# Tuning a minibinder against an ArsR/SmtB transcription factor

An isoleucine on one of the target's helices forms the hub of this binding site, a hydrophobic knob with small residues to one side and arginines to the other. The target is an ArsR/SmtB family transcription factor from an unclassified Ruegeria, and its partner is a 92-residue minibinder. All structures and changes in binding described here come from computation, not measurement.

Target sequence: MEKCQRFGWSQQTANRRCTLQEQMKEHVQEVASFAKAMAHPGRFQILLRLMEGEKNVSDLCRDLSMPQAGCSQQLIRLRLEGLVAARRNGREIYYSISDDRVRRLIVAIHDILRNEESTQ

Starting binder: MKLLKRIRVRRAASAEDAAKEALRRARREILRVGAAQSFFFLLKTDDEGNYDVEVYAIDPEDYDEDDYQYDFYFFEVEPGVYGALVNLNYLQ

Structure prediction before any mutation:
């Protein structure tokens, strides 16, 4: 019974030709957009505050010492990117991180910076 | 962002209509800015159909919008407060 040898042989060879670059090709634009959305200092500060929980615009503006127009502009951009969601609760609108990849990346960045401090 | 103009719009049917009227009134100031391609409008209402509108030019360093293809994008930011992102192409 040697059919298994030929079948396994063909499948293994085909899979070996996939490179990381080929596997990531369809994600390049998505990753670039995701990174660009987070790279702005104002947006990154908003995301750091939202790591603590939901907040409305007034709280974010106060916490970051940002004018309402600037804070509102960055929040709208974060909503357009799908990184933040708005939720109405009575007379308030609360913002929260809606993409778990944002949380994981912030934690990863924190861990990297913490390790660099430890080596000093 | 740079504030270009403050406009009071009276008796608008909606916040979106108030934003469009404010855009018409600020057209000259917007076109004069030259280098800016995107604008932000902040609107606050008294719930009687009146809106106080602030028109801003977005700084070039904040042009992370090249992945966005919108002419006019309107949001409620919080109750009685609205924002609009306006692309210069919308002015034709």
């Amino acid at each position: 019974m040697e059919k298994c040898q030929r079948f396994g042989w063909s499948q293994q060879t085909a899979n070996r030709r996939c490179t990381l670059q080929e596997q990531m090709k369809e994600h390049v634009q998505e990753v670039a957009s995701f990174a660009k959305a987070m790279a702005h200092p104002g947006r990154f500060q908003i995301l750091l505050r939202l790591m603590e929980g939901e907040k409305n615009v007034s709280d974010l503006c106060r916490d970051l010492s940002m004018p309402q127009a600037g804070c509102s502009q960055q929040l709208i951009r974060l909503r357009l990117e799908g990184l933040v969601a708005a939720r109405r609760n009575g007379r308030e609108i609360y913002y929260s991180i809606s993409d778990d990849r944002v949380r994981r990346l912030i934690v990863a960045i924190h861990d990297i910076l913490r390790n660099e401090e430890s080596t000093q | 962002m740079k504030l270009l103009k403050r406009i009071r719009v009276r008796r608008a049917a909606s916040a979106e209509d108030a934003a469009k009227e404010a855009l018409r009134r600020a057209r000259r100031e917007i076109l004069r800015v030259g280098a800016a391609q995107s604008f932000f409008f902040l609107l606050k209402t008294d719930d009687e159909g009146n809106y106080d509108v602030e028109v801003y030019a977005i700084d070039p360093e904040d042009y992370d919008e090249d992945d966005y293809q919108y002419d006019f994008y309107f949001f409620e930011v919080e109750p009685g407060v609205y924002g609009a992102l306006v692309n210069l192409n919308y002015l034709q």

That isoleucine is target I76, and the binder's sheet covers it with F40, Y73, F75 and L85. Binder M1, L42 and Y56 gather around target A69. Farther out, binder K44 and E78 hydrogen-bond to target Q68, and binder E76 forms a salt bridge with target R88. Each variant makes one substitution in the best design so far and is judged against it.

## 1. M1->I

M1->I is predicted to be tolerated, with no clear gain, so it is not kept. The methionine at the binder's N-terminus lies against target A69 and Q73. Isoleucine keeps A69 and trades Q73 for G70, while binder P79 loses touch with target I93. The exact shape of this terminal side chain seems to matter little.

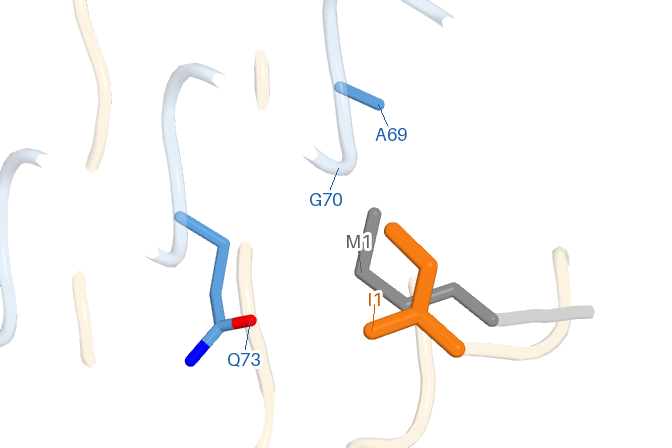
M1->I beside target A69, G70 and Q73, with the old side chain in gray, the new one in orange and target residues in blue. Here and below, any dashes link polar atoms that lie close in one sampled model; some don't hold up in repeat predictions, and the text doesn't count them.

## 2. G83->L

With G83->L, predicted affinity stays about level, and glycine is retained. This strand 5 position only grazes target I76, whereas leucine reaches S72, Q73 and I76. However, binder F40 loses target S72 and I76, and binder M1 shifts from target Q73 to G70. The leucine probably just takes over surface that was already covered.

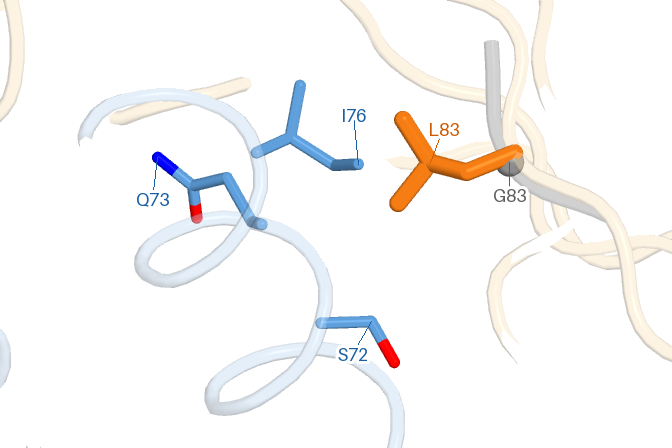
G83->L with target S72, Q73 and I76.

## 3. E78->P

Predicted affinity falls with E78->P, so the starting design stands. At the end of binder strand 4, glutamate rests on target V57 and hydrogen-bonds to Q68. Proline keeps only the V57 contact. The missing bond is one possible cause, but proline also restricts the backbone, which may be awkward directly before binder P79.

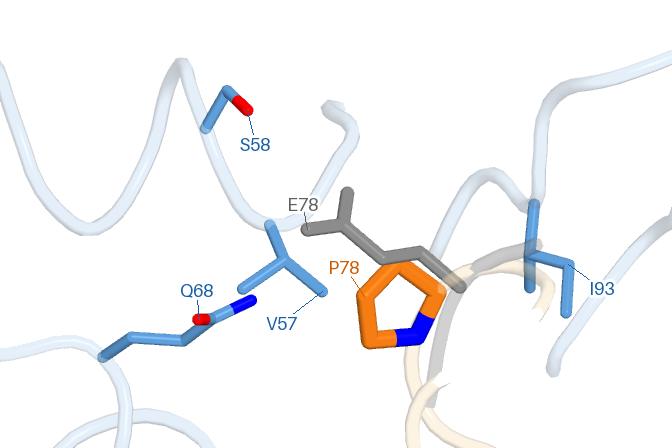
E78->P near target V57, S58, Q68 and I93.

## 4. E76->Y

E76->Y is predicted to be damaging and is dropped. The strand 4 glutamate pairs with target R88 and lies against I93. Tyrosine touches both and hydrogen-bonds to the backbone of target R91, but it has no charge to offer R88, which likely explains part of the loss. Other contacts also go: binder F40 with target I76, binder F75 with target R79, and the backbone hydrogen bond from binder V77 to target Y95.

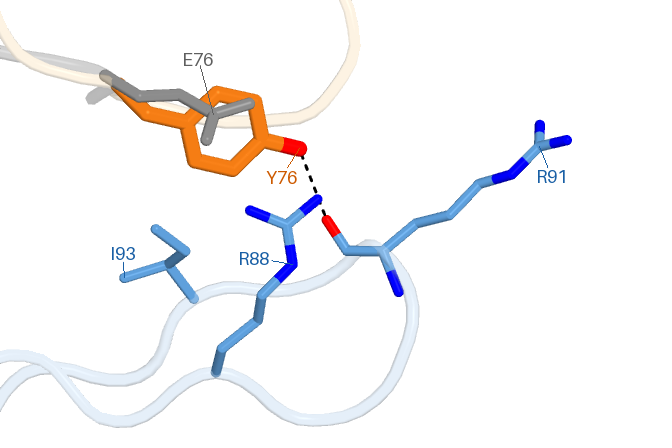
E76->Y alongside target R88, R91 and I93.

## 5. Y68->M

The predicted effect of Y68->M is neutral, and tyrosine stays. From its binder loop, the ring only skims target R77, L80 and E81, and methionine skims R77 alone. With neither side chain closely engaged, there is apparently little to gain or lose.

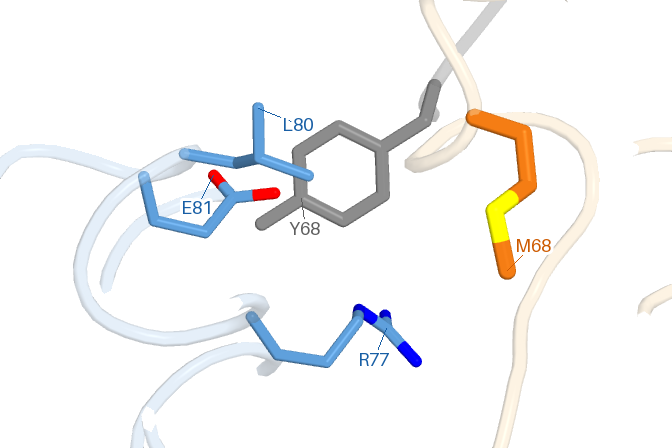
Y68->M with target R77, L80 and E81.

## 6. V77->Q

V77->Q has a negative predicted effect and is not adopted. The strand 4 valine nestles against target V57 and S72, with its backbone hydrogen-bonded to Y95. Glutamine adds hydrogen bonds to target Y95 and the S72 backbone but leaves V57, and binder P79 comes off target I93. The new bonds may not repay the cost of taking a longer, polar side chain out of water and fitting it here.

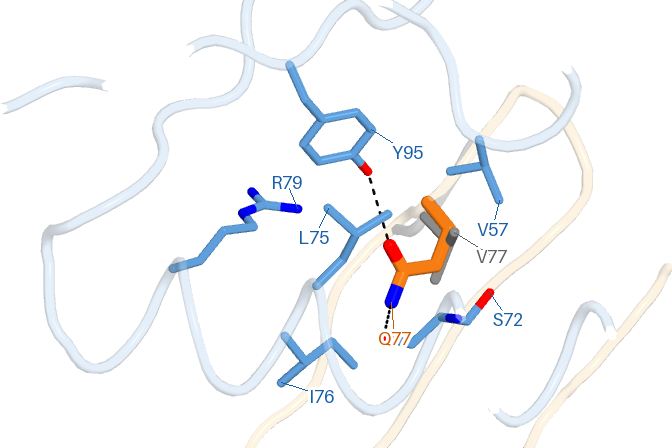
V77->Q among target V57, S72, I76 and Y95.

## 7. F74->L

Predicted affinity rises with F74->L, which becomes the best design so far. Neither side chain at this strand 4 position makes lasting contact with the target. Elsewhere, binder L42 picks up target Q68 and binder V77 loses target V57. These shifts do not explain the gain, though an effect on the binder's own packing is possible.

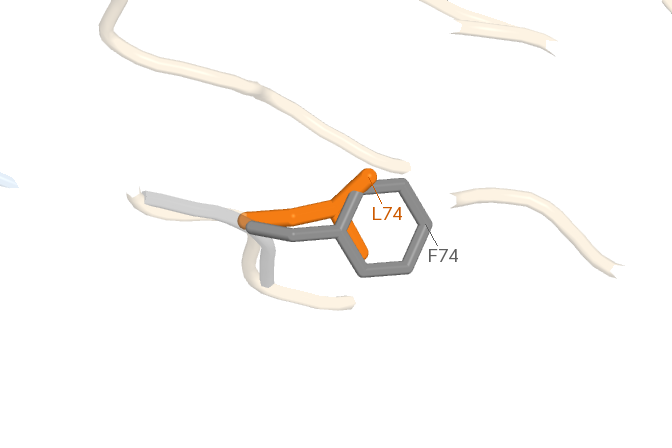
F74->L, with no target residue near enough to be drawn.

## 8. Y56->I

Made in the design that now carries L74, Y56->I lowers predicted affinity and is discarded. Tyrosine reaches from binder strand 3 to target A69, which the shorter isoleucine hardly meets. Packing also disappears between binder D62 and target H40, and between binder Y70 and target L80. Alanine projects very little, so covering it from this position probably takes a long side chain.

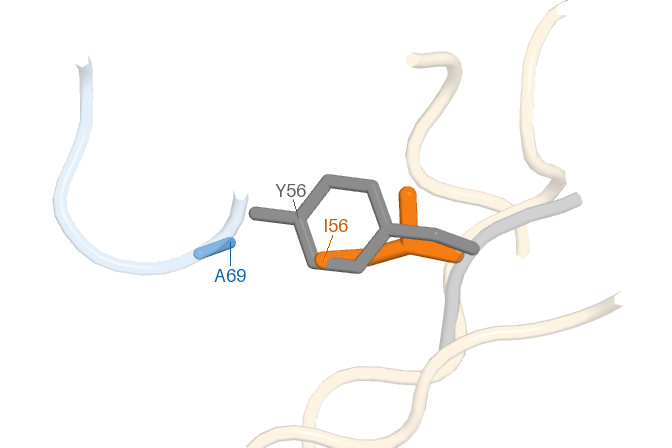
Y56->I next to target A69.

## 9. E61->K

E61->K leaves predicted affinity essentially unchanged and is not carried forward. Neither glutamate nor lysine holds a contact with the target from this binder loop position. That is presumably why even a charge reversal has so little effect.

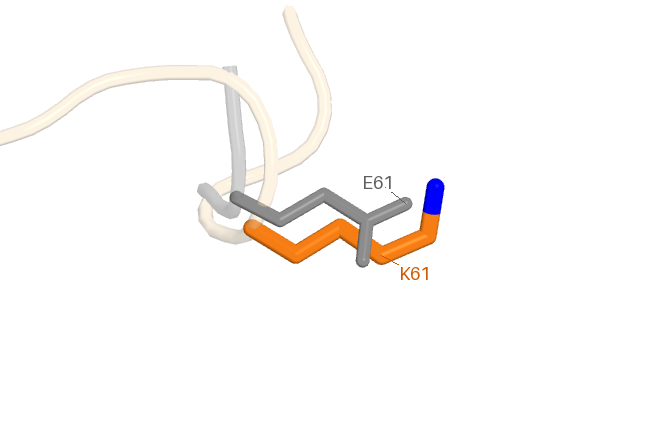
E61->K, with no target residue within drawing range.

## 10. V77->L

For V77->L, the predicted effect is negative, so valine remains. In the best design so far, it touches target S72 and I76 and bonds through its backbone to Y95. Leucine preserves all of this, yet binder D62 and D64 lose their packing on target H40 and K36, respectively. As with glutamine, a longer side chain may fit poorly, here perhaps nudging the binder enough to loosen a distant loop.

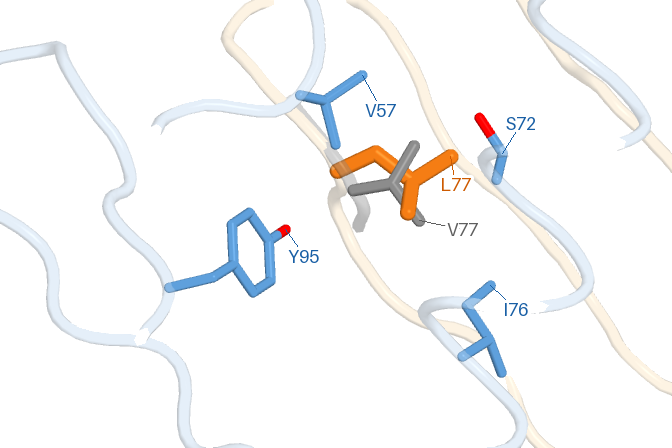
V77->L with target V57, S72, I76 and Y95.

## 11. M1->G

M1->G makes little difference to predicted affinity, and methionine is kept. Removing the side chain ends the N-terminal residue's contacts with target A69 and Q73. Together with the isoleucine variant, this suggests that those contacts contribute little, perhaps because binder F40 covers the same residues.

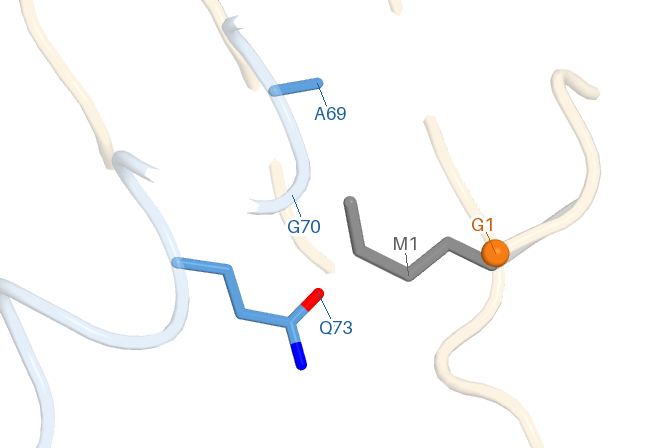
M1->G near target A69, G70 and Q73.

## 12. L85->I

L85->I is predicted to be tolerated, without displacing the best design so far. Both isomers reach target I76 from binder strand 5. Isoleucine also meets target R77, while binder Y70 loses target L80. Either aliphatic shape appears adequate for this edge of the hydrophobic patch.

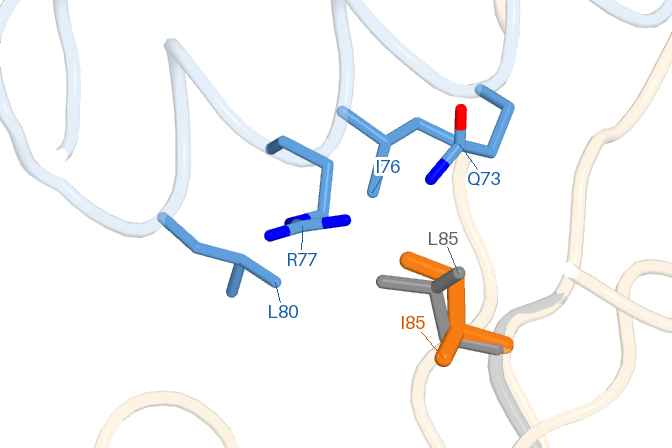
L85->I beside target Q73, I76, R77 and L80.

## 13. V77->H

Predicted affinity falls sharply with V77->H, and the substitution is rejected. Histidine keeps valine's contacts with target S72 and I76 and adds V57. A side-chain hydrogen bond to target Y95 replaces the backbone one, and binder L42 loses target Q68. Glutamine, leucine and histidine differ in polarity, but all are larger than valine and lack its strand-favoring beta branch. The likeliest reading is a tight space that suits a rigid, polar ring especially badly.

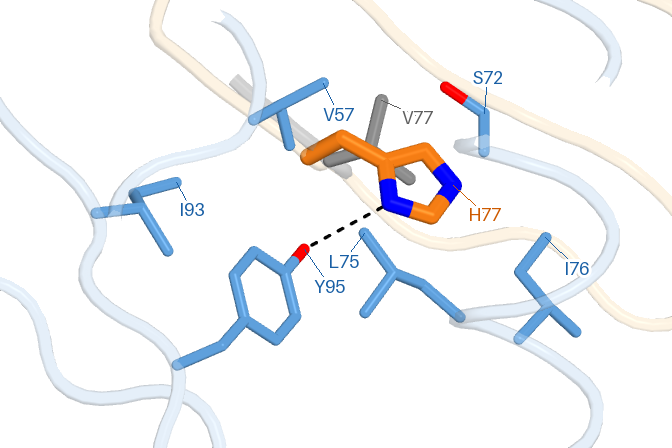
V77->H among target V57, S72, I76 and Y95.

## 14. E78->I

E78->I is predicted to be damaging and is set aside. Glutamate here touches target V57 and hydrogen-bonds to S58 and Q68, whereas isoleucine simply leans on V57 and Q68. Binder L42 and K44 both let go of target Q68. A new salt bridge from binder D67 to target R77, and packing of binder P79 on target R88, do not compensate. Like proline, isoleucine both removes polar bonds and limits the backbone, so these variants cannot separate the two explanations.

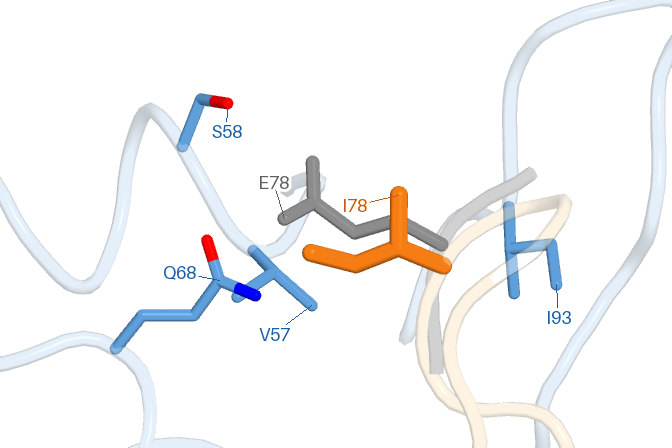
E78->I with target V57, S58, Q68 and I93.

## 15. E76->Y

E76->Y, this time alongside L74, lowers predicted affinity, so glutamate stays. Tyrosine lies against target R88 and I93 without the salt bridge. Binder D67 gains a pairing with target R77 as binder D64 loses one with target K36. Binder V77 also moves from target I76 to V57, and binder L42 leaves target Q68. These side effects differ from those in variant 4, which points to the lost R88 charge pair as the common cause.

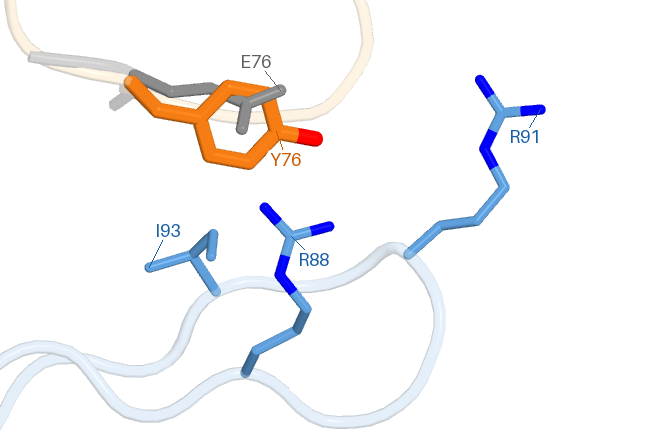
E76->Y next to target R88, R91 and I93.

## 16. L42->Y

Predicted affinity holds roughly steady with L42->Y, and leucine is retained. From binder strand 2, leucine contacts target Q68 and A69, and tyrosine extends this to S72. Meanwhile, binder K44 and E78 lose their hydrogen bonds to target Q68. Either the added packing offsets them or those bonds are worth little.

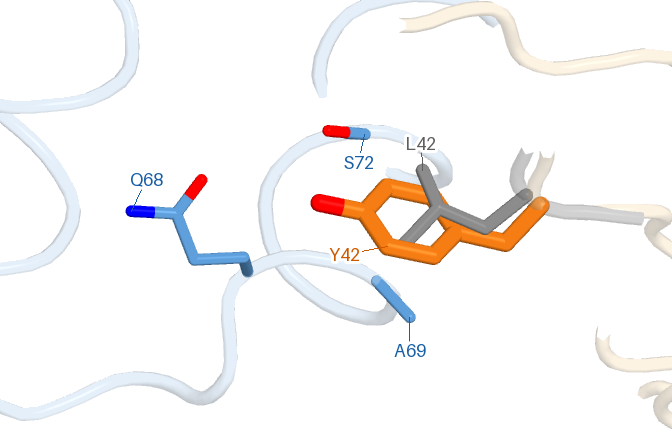
L42->Y beside target Q68, A69 and S72.

## 17. E78->G

E78->G is predicted to be advantageous and joins L74 in the best design so far. Glycine gives up the hydrogen bonds to target S58 and Q68 and only brushes V57 and I93. Binder L42 loses target Q68, while binder D47 gains a salt bridge with target R91.

Since glycine lacks glutamate's hydrogen bonds too, their loss alone cannot explain the proline and isoleucine results. Backbone freedom fits all three variants better: a small, flexible residue may ease the passage from strand 4 into the loop, where a constrained one hinders it.

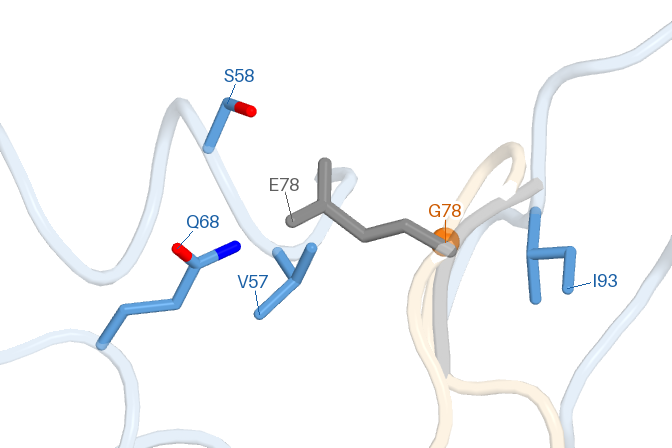
E78->G near target V57, S58, Q68 and I93.

## 18. F75->E

The predicted effect of F75->E is positive, and it is carried forward. The strand 4 phenylalanine spreads over target I76, R79, A86 and Y95. Glutamate touches only I76 and R79, but adds a salt bridge with that arginine. Its methylene groups plausibly preserve enough packing while its carboxylate complements a basic part of the target. The gain comes even though binder V77 loses its backbone hydrogen bond to target Y95.

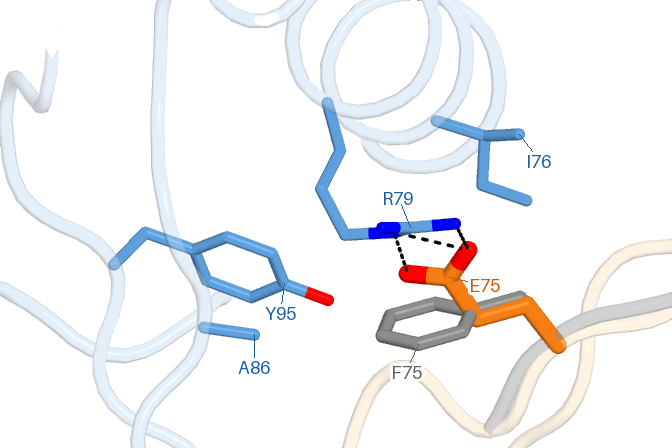
F75->E with target I76, R79, A86 and Y95.

## The resulting design

The best design overall is F74->L + F75->E + E78->G, with predicted affinity far above that of the start and a confidently modelled interface.

Final binder: MKLLKRIRVRRAASAEDAAKEALRRARREILRVGAAQSFFFLLKTDDEGNYDVEVYAIDPEDYDEDDYQYDFYLEEVGPGVYGALVNLNYLQ

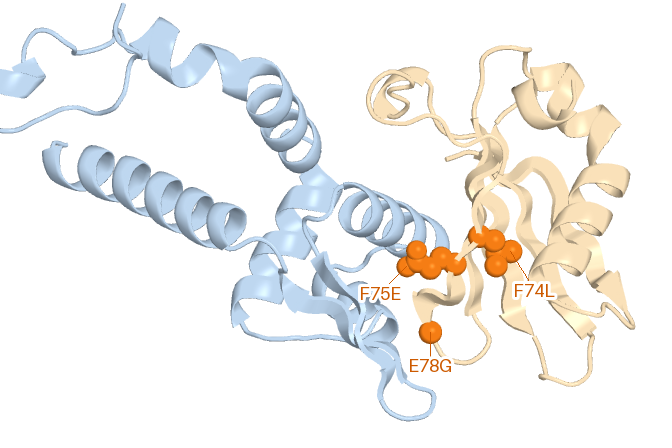
The whole final complex, with the target in pale blue, the binder in pale orange and side chains that differ from the start as orange spheres.

## What this target wants from a binder

The predictions favor a hydrophobic center over target I76 and A69. Binder F40, Y73, V77 and L85 cover I76, while F40, L42 and Y56 cover A69. Binder position 77 does best with compact valine, and position 56 prefers tyrosine to the shorter isoleucine. There is more latitude at 42, which accepts tyrosine, and at 85, which accepts isoleucine. F40 and Y73 are never varied, so their importance is inferred from contacts alone.

Around that center, the predictions favor acidic side chains facing the target's basic ones. The best evidence is for binder E75 with target R79 and binder E76 with target R88. The final model also pairs binder D47 with target R91 and binder D64 with target K36. Glycine is preferred at binder position 78 and leucine at 74, although they make little or no direct contact.

In the binder, the predictions argue against larger residues at 77, proline or isoleucine at 78, and trading the charge at 76 for an aromatic ring. The substitutions tried at 1, 61, 68 and 83 offer no clear benefit. Touching more of this target does not reliably raise predicted affinity, and side-chain fit, backbone freedom and matched charge appear to be better guides.